Student: The target is a DUF6916 domain-containing protein from Hoeflea.

Target sequence: MSADLTVEHFEPLQDRGFTVISADPAQELRLVEVERKGHGERPGGAFSLLWQSSSGAVLPQGIYTMRNEALGEFGVFIVPVGASEAGVRYEAIFA

Starting minibinder: MEKRYIVKINGKEQIITENELFQIFDYVAFKQGLYLSKSAKKKLFLKNAKKYGFDIEISEIVI

This is the structural model for those sequences.
Amino acid sequence: MSADLTVEHFEPLQDRGFTVISADPAQELRLVEVERKGHGERPGGAFSLLWQSSSGAVLPQGIYTMRNEALGEFGVFIVPVGASEAGVRYEAIFA
Amino acid sequence: MEKRYIVKINGKEQIITENELFQIFDYVAFKQGLYLSKSAKKKLFLKNAKKYGFDIEISEIVI
Repeated sequence: MSADLTVEHFEPLQDRGFTVISADPAQELRLVEVERKGHGERPGGAFSLLWQSSSGAVLPQGIYTMRNEALGEFGVFIVPVGASEAGVRYEAIFA
Repeated sequence: MEKRYIVKINGKEQIITENELFQIFDYVAFKQGLYLSKSAKKKLFLKNAKKYGFDIEISEIVI
């Protein structure tokens, strides 16, 4: 599952929920952006993902396990890139 | 056999897969606008690991 993720796996999942199950308490994130980034070694090209949390708690950058109904469980490196009254935004890059 | 790697992130050790390890390397290289081979991404990351919050010690575990 996680070894061959492509931008096409995530594009239909914009605005869908992902759960960070390795966090305690678990965090609920919404996929707000899938952006193609062009060339890279990854099959299908490089891309970035942006999630929005409604929680004020900030997850430090790191590897987390996420769960989504369509994709199941996968590991992902995320970085907090913004915080506001709406919550925290996290970025992942697949290149 | 599966490869696993021990990394220290934010003072905490994690056991992660090779794909997860290279996601970290991807992030660093891509944020710098660099299109690099896998080995070059690893080299770039190791030069800058502390800047990214890693006290990295990479140990391969075969399971």

Tutor: All structures and effects on binding discussed here are computed predictions, not measurements.

Student: The first step is K41R. The binder's Lys41, in helix 2, hydrogen-bonds to the backbone of target Ala95. With arginine there, would the complex be more or less stable?

Tutor: About equally stable, by prediction. Arg41 makes the same bond, so either long, positive side chain seems to serve. The starting design remains the parent, the best so far, on which the next substitution is made.

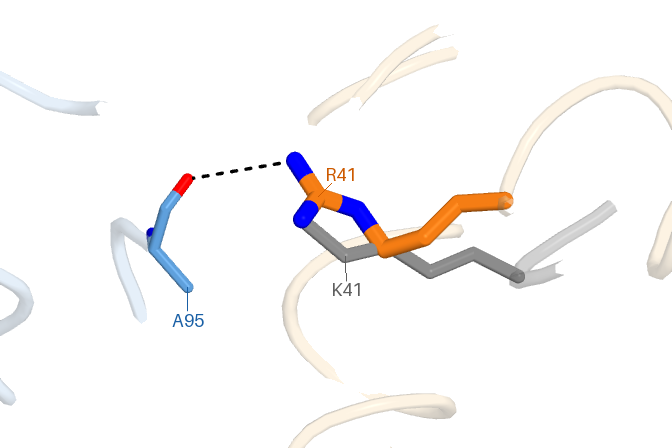
K41R beside target Ala95, with the old side chain gray, the new one orange and the target blue. Dashes in these pictures mark polar contacts in a single prediction; a bond that most other predictions lack is treated as absent in the text.

Student: In helix 1, binder Gln23 hydrogen-bonds to the target backbone at Gly75 and Phe77 and rests against Phe94. Could Q23I weaken the interaction?

Tutor: Yes, it is predicted to. No reliable placement emerges for this variant, so its contacts are unknown. Isoleucine's side chain cannot hydrogen-bond, which may matter beside the target's exposed backbone. Gln23 stays.

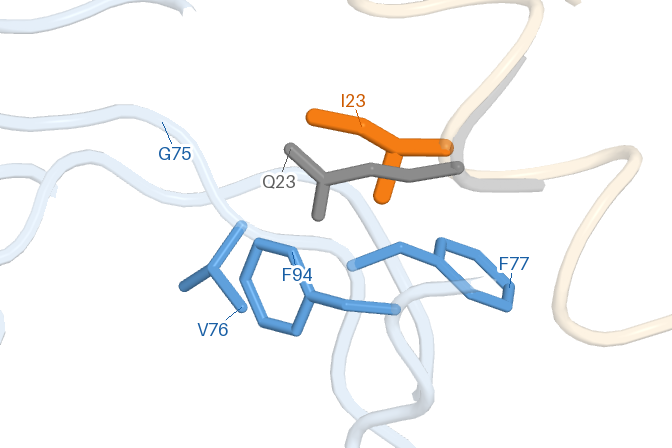
Q23I with target Gly75, Val76, Phe77 and Phe94.

Student: Asn10, in a binder loop, hydrogen-bonds to the backbone of target Gln61. Tighter or looser binding after N10D?

Tutor: Much tighter, in the model. Asp10 also bonds to Gln61, though no longer to its backbone, and the charged carboxylate may be a better acceptor. Binder Gln14 and Asp26 gain packing against target Ile63 and Phe94 respectively, while Gln23 loses its backbone bonds. This becomes the parent.

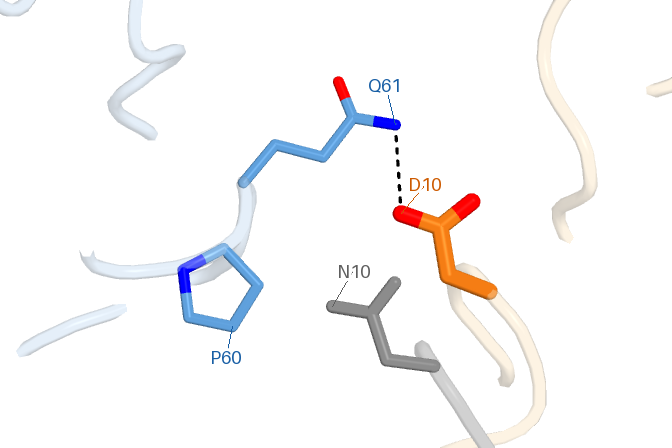
N10D with target Pro60 and Gln61.

Student: Tyr27, in the binder's first helix, lies across target Phe77, Val79, Glu91 and Ile93 and hydrogen-bonds to Glu91. What's the verdict on Y27H?

Tutor: Unfavourable, with weaker predicted binding. His27 touches the same residues, plus Ala92, but lacks the bond to Glu91. The shorter side chain probably cannot stand in for tyrosine's hydroxyl, so the parent keeps Tyr27.

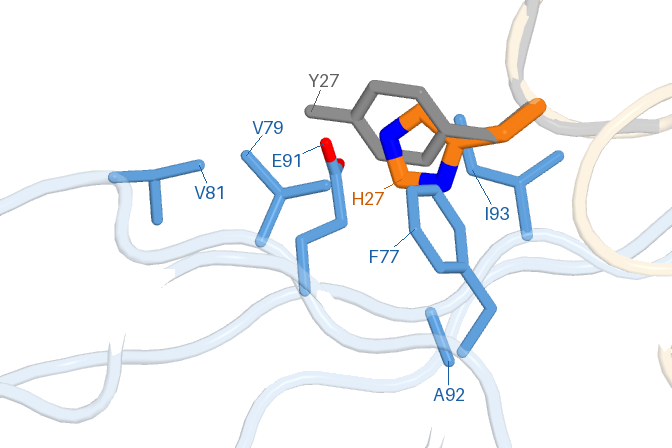
Y27H among target Phe77, Val79, Glu91, Ala92 and Ile93.

Student: On the same helix, Ile24 sits against target Ile63 and Phe77. Would I24V make the complex more or less stable?

Tutor: Less stable, according to the prediction. Val24 still reaches both partners, but being a carbon smaller, it probably fills this hydrophobic patch less snugly. Ile24 is retained.

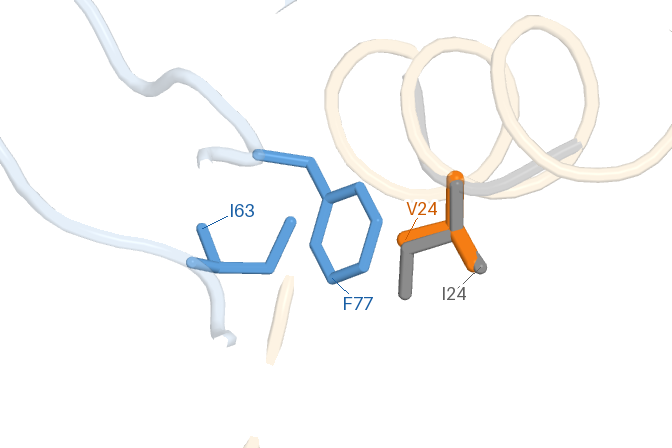
I24V next to target Ile63 and Phe77.

Student: Gln14, in the binder's second strand, packs against target Ile63 and hydrogen-bonds to its backbone. Could Q14L weaken binding?

Tutor: Yes, weaker binding is expected. Leu14 only grazes Ile63, and the hydrogen bond is gone. Even a hydrophobic target residue has a polar backbone, which glutamine's amide apparently puts to use. The substitution is dropped.

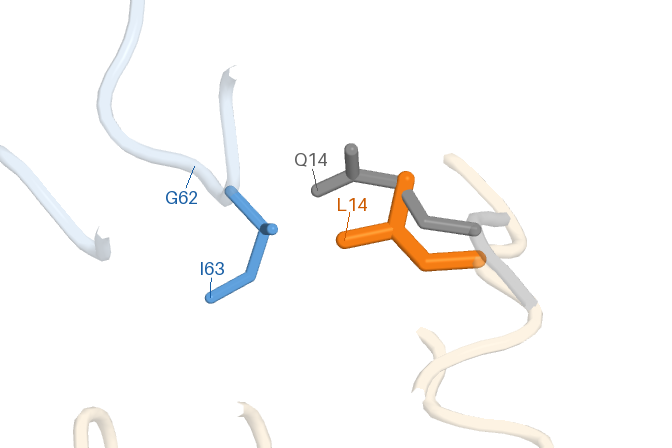
Q14L with target Gly62 and Ile63.

Student: Back in helix 1, binder Phe30 contacts target Lys37 and Ile93. Tighter or looser after F30V?

Tutor: Tighter, as modelled. Val30 keeps Ile93 and gives up Lys37, while binder Gln23 regains its bonds to the target backbone. A compact side chain may let the helix settle more comfortably. F30V joins N10D in the parent.

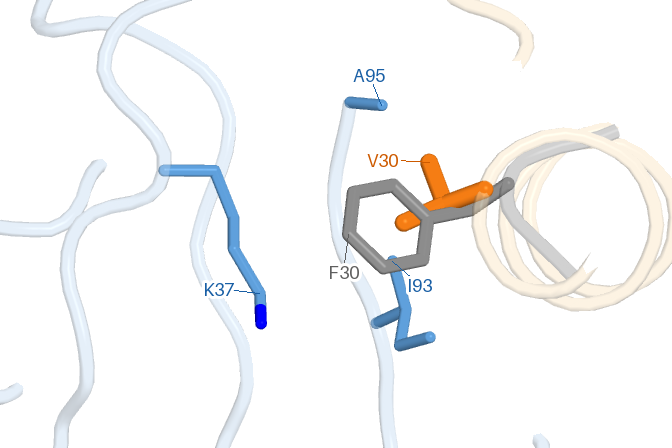
F30V near target Lys37, Ile93 and Ala95.

Student: Earlier in that helix, Glu20 leans on target Ile63 and Gly75. What's the verdict on E20A?

Tutor: Strongly unfavourable, with much weaker computed binding. Ala20 touches Ile63 but falls short of Gly75. The glutamate shows no salt bridge to the target, so its value may lie in its reach across the surface that glycine leaves open. Glu20 stays.

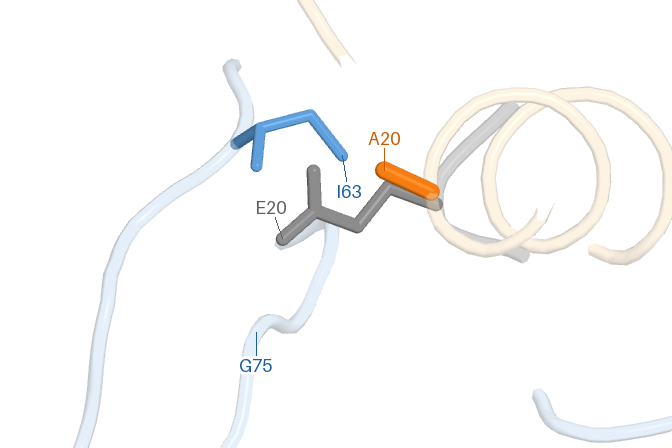
E20A with target Ile63 and Gly75.

Student: Ala49 lies in a binder loop and has no lasting contact with the target. If A49I went in, would the complex be more or less stable?

Tutor: More stable, the prediction says, although Ile49 makes no lasting contact either. Elsewhere, binder Asp10 gains packing with target Gln61 and binder Tyr27 with target Ala92, while Gln23 again loses its backbone bonds. The larger side chain might firm up the binder's own fold, but the contacts don't establish that. A49I is carried forward.

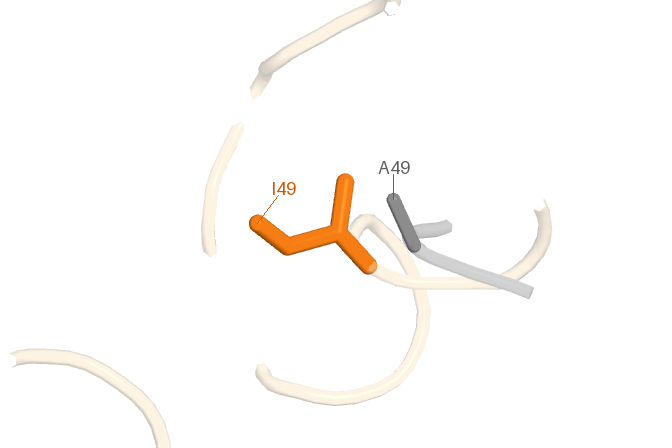
A49I, with no target residue near enough to draw.

Student: Binder Asp10 now both packs against and hydrogen-bonds to target Gln61. Could going back, with D10N, weaken the interaction?

Tutor: Yes, the model says it does. Asn10 returns to bonding with the Gln61 backbone, and binder Gln14 loses its packing against target Ile63. This mirrors the earlier step, suggesting that the preference for aspartate survives the intervening substitutions. Asp10 remains.

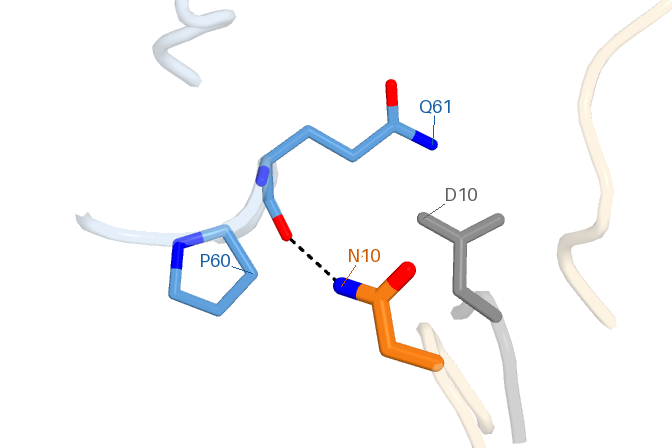
D10N beside target Pro60 and Gln61.

Student: Binder Val30 touches just Ile93 on the target. Tighter or looser binding after V30Y?

Tutor: Far looser, by prediction. Tyr30 reaches target Lys37 and Ala95 as well as Ile93, but binder Tyr35 loses target Lys37 and Ala46, and binder Tyr27 loses target Ala92. Both aromatic residues tried here do worse than valine, so a bulky ring probably crowds its neighbours. Val30 is kept.

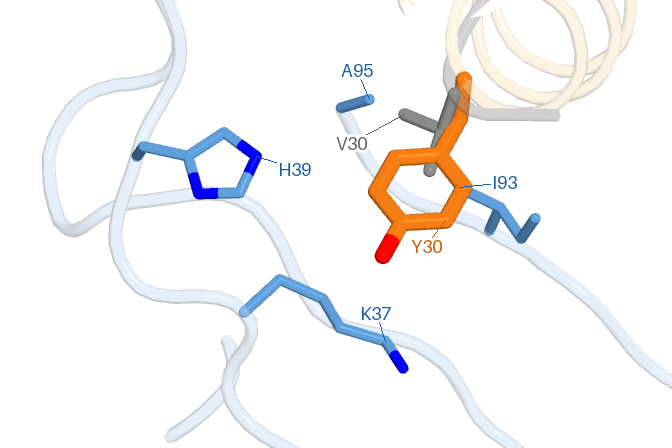
V30Y among target Lys37, His39, Ile93 and Ala95.

Student: Asp26, in binder helix 1, forms a salt bridge with target Arg42, contacts Phe94 and Ala95, and hydrogen-bonds to the Ala95 backbone. What's the verdict on D26L?

Tutor: Very unfavourable: predicted binding falls sharply. Leu26 lies against target Ile93, Phe94 and Ala95, but has neither the salt bridge nor the hydrogen bond. Hydrophobic contact seems a poor exchange for those polar links, and the parent is unchanged.

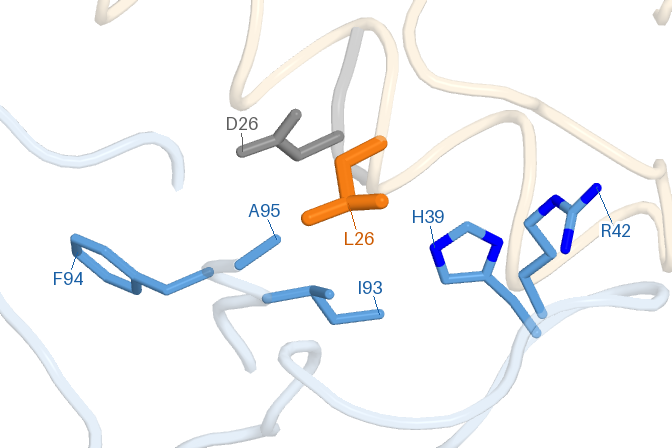
D26L with target His39, Arg42, Ile93, Phe94 and Ala95.

Student: Ala40, in binder helix 2, makes no consistent contact with the target. Would A40E leave the complex more or less stable?

Tutor: About equally stable in the model. Glu40 finds no regular partner on the target either, so the added charge presumably has little to act on. Ala40 stays.

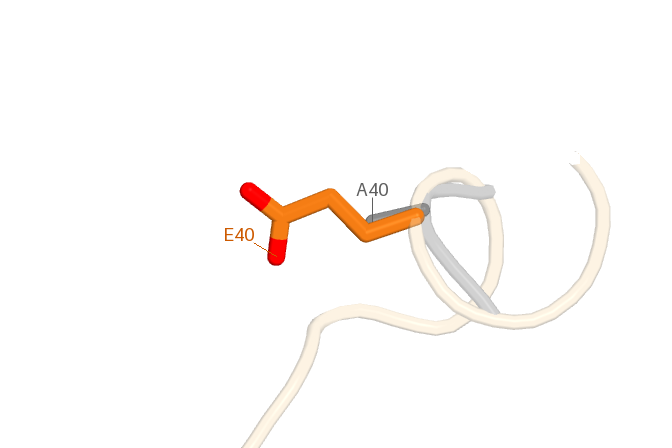
A40E, with no target residue close enough to show.

Student: In the current parent, Gln23 simply rests on target Phe94. Could Q23S weaken the interaction?

Tutor: Unlikely; binding is predicted to stay similar. Ser23 trades Phe94 for contact with target Val76 and a hydrogen bond to the Phe77 backbone. Given the isoleucine result, polarity may count for more than size here. The parent keeps Gln23.

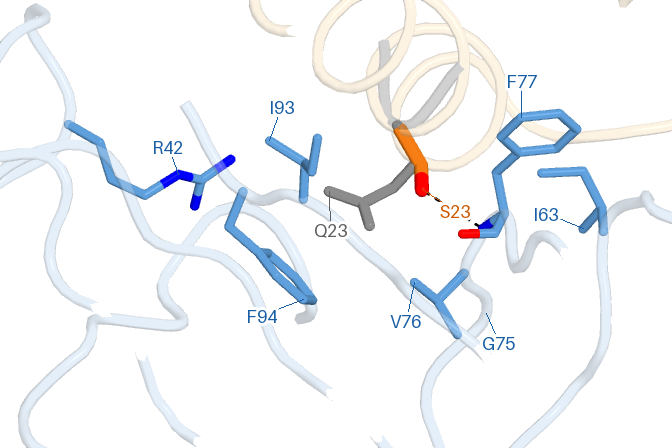
Q23S with target residues including Gly75, Val76, Phe77 and Phe94.

Student: Binder Asp26 holds target Arg42 by its salt bridge and also engages Phe94 and Ala95. Tighter or looser after D26P?

Tutor: Much looser, as computed, and the binder's position is too uncertain to describe contacts. Proline removes the carboxylate, as leucine does, and may also distort the helix because it has no backbone NH. Asp26 is retained.

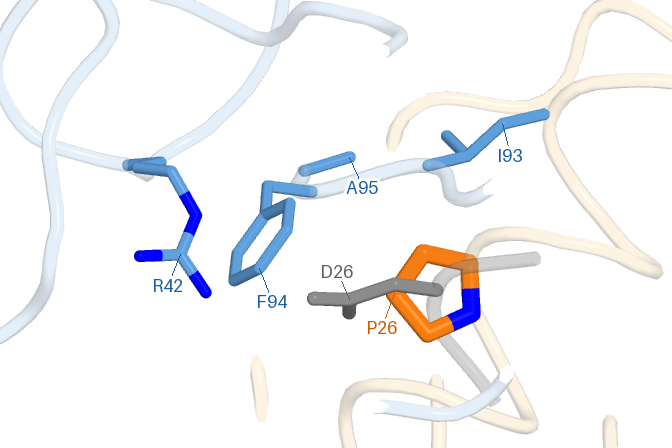
D26P with target Arg42, Ile93, Phe94 and Ala95.

Student: Phe54, in a binder loop, only brushes target Gln61. What's the verdict on F54L?

Tutor: Strongly unfavourable, with far weaker binding expected. Leu54 has no persistent target contact, and binder Tyr27 loses target Ala92. Those small changes don't explain so large a drop; perhaps the ring supports the binder's own structure. Phe54 stays.

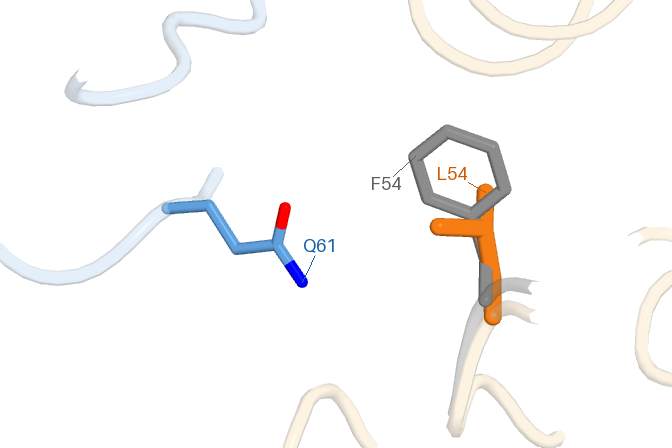
F54L near target Gln61.

Student: Binder Asp10 has its hydrogen bond and packing with target Gln61. With D10S, would the complex be more or less stable?

Tutor: Less stable, by prediction. Ser10 hardly reaches Gln61 and makes no hydrogen bond to it. Since asparagine also does worse, aspartate's length and charge probably both contribute. The substitution is set aside.

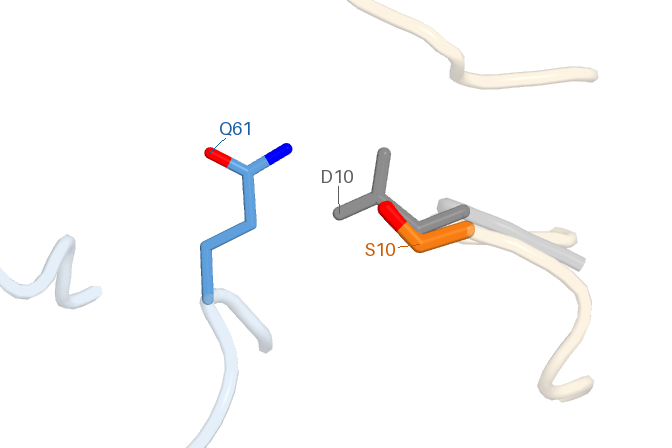
D10S beside target Gln61.

Student: Next door, in the binder's first strand, Ile9 also lies against target Gln61. Could I9V weaken binding?

Tutor: Probably not; modelled binding is about the same. Val9 keeps that contact, so the extra carbon seems dispensable here, unlike at position 24 on the hydrophobic patch. With no clear gain, Ile9 remains.

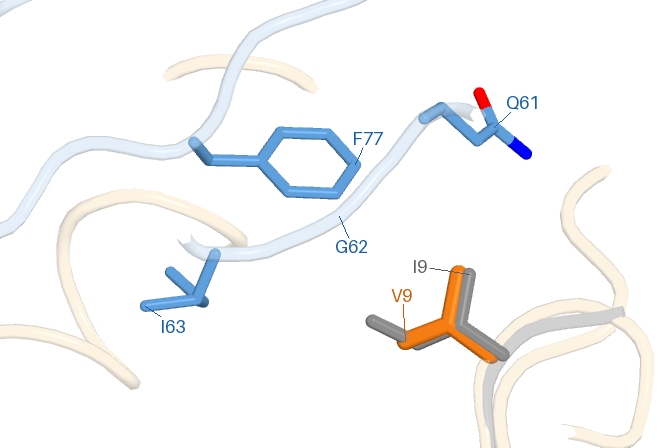
I9V with target Gln61, Gly62, Ile63 and Phe77.

Student: Val62, in the binder's third strand, has no sustained contact with the target. Tighter or looser after V62Y?

Tutor: Tighter, in the prediction. Tyr62 has no sustained contact either, and binder Asp10 loses its packing against target Gln61 while keeping the hydrogen bond. The contacts don't account for the improvement. V62Y goes into the parent.

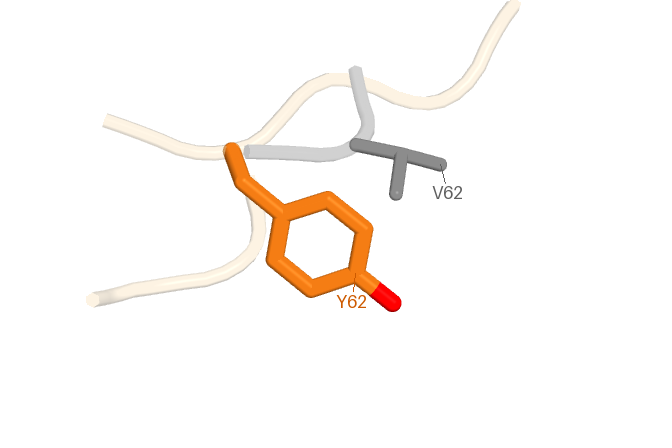
V62Y, with no target residue within drawing range.

Student: Which design comes out best overall?

Tutor: The one carrying N10D+F30V+A49I+V62Y. It is predicted to bind far better than the starting design, and its interface is modelled with confidence.

Final sequence: MEKRYIVKIDGKEQIITENELFQIFDYVAVKQGLYLSKSAKKKLFLKNIKKYGFDIEISEIYI

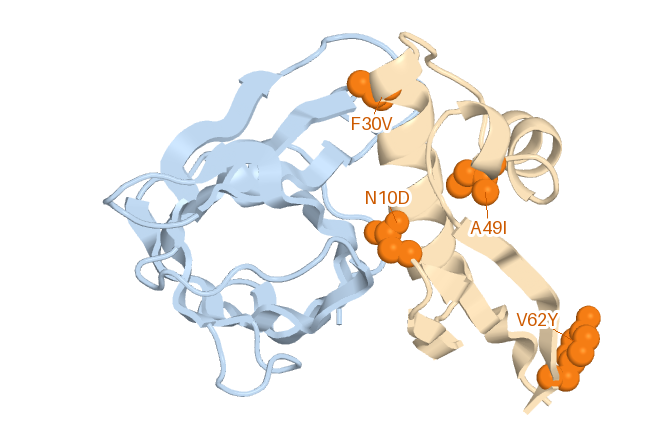
The whole final complex, with the target pale blue, the binder pale orange and the side chains that differ from the start as orange spheres.

Student: So what does this target want from a binder?

Tutor: The predictions favour a helix laid across the target's strands, combining hydrophobic packing with polar anchors. Binder position 26 wants aspartate, for target Arg42 and the Ala95 backbone. Position 27 wants tyrosine, which covers target Phe77, Val79 and Ile93 while bonding to Glu91. Isoleucine suits position 24, against target Ile63 and Phe77, and the long glutamate suits position 20, reaching target Gly75. Position 30 does best with compact valine on target Ile93, while position 23 accepts polar glutamine or serine.

Outside that helix, the predictions favour binder Asp10 for target Gln61 and binder Gln14 for the backbone of target Ile63. Lysine or arginine serves at position 41. Binder Lys31 forms a salt bridge with target Glu91, and binder Tyr35 sits against the target loop around His39, though no step tests either. Phe54, Ile49 and Tyr62 are also favoured in the binder despite little or no direct contact.

The largest predicted losses come from replacing Asp26 with leucine or proline, cutting Glu20 to alanine, putting tyrosine at 30 and swapping Phe54 for leucine. The models also argue against shortening Ile24 or Tyr27, a neutral residue at 10, and branched hydrophobic side chains at 14 or 23, where polar ones can bond to the target's backbone.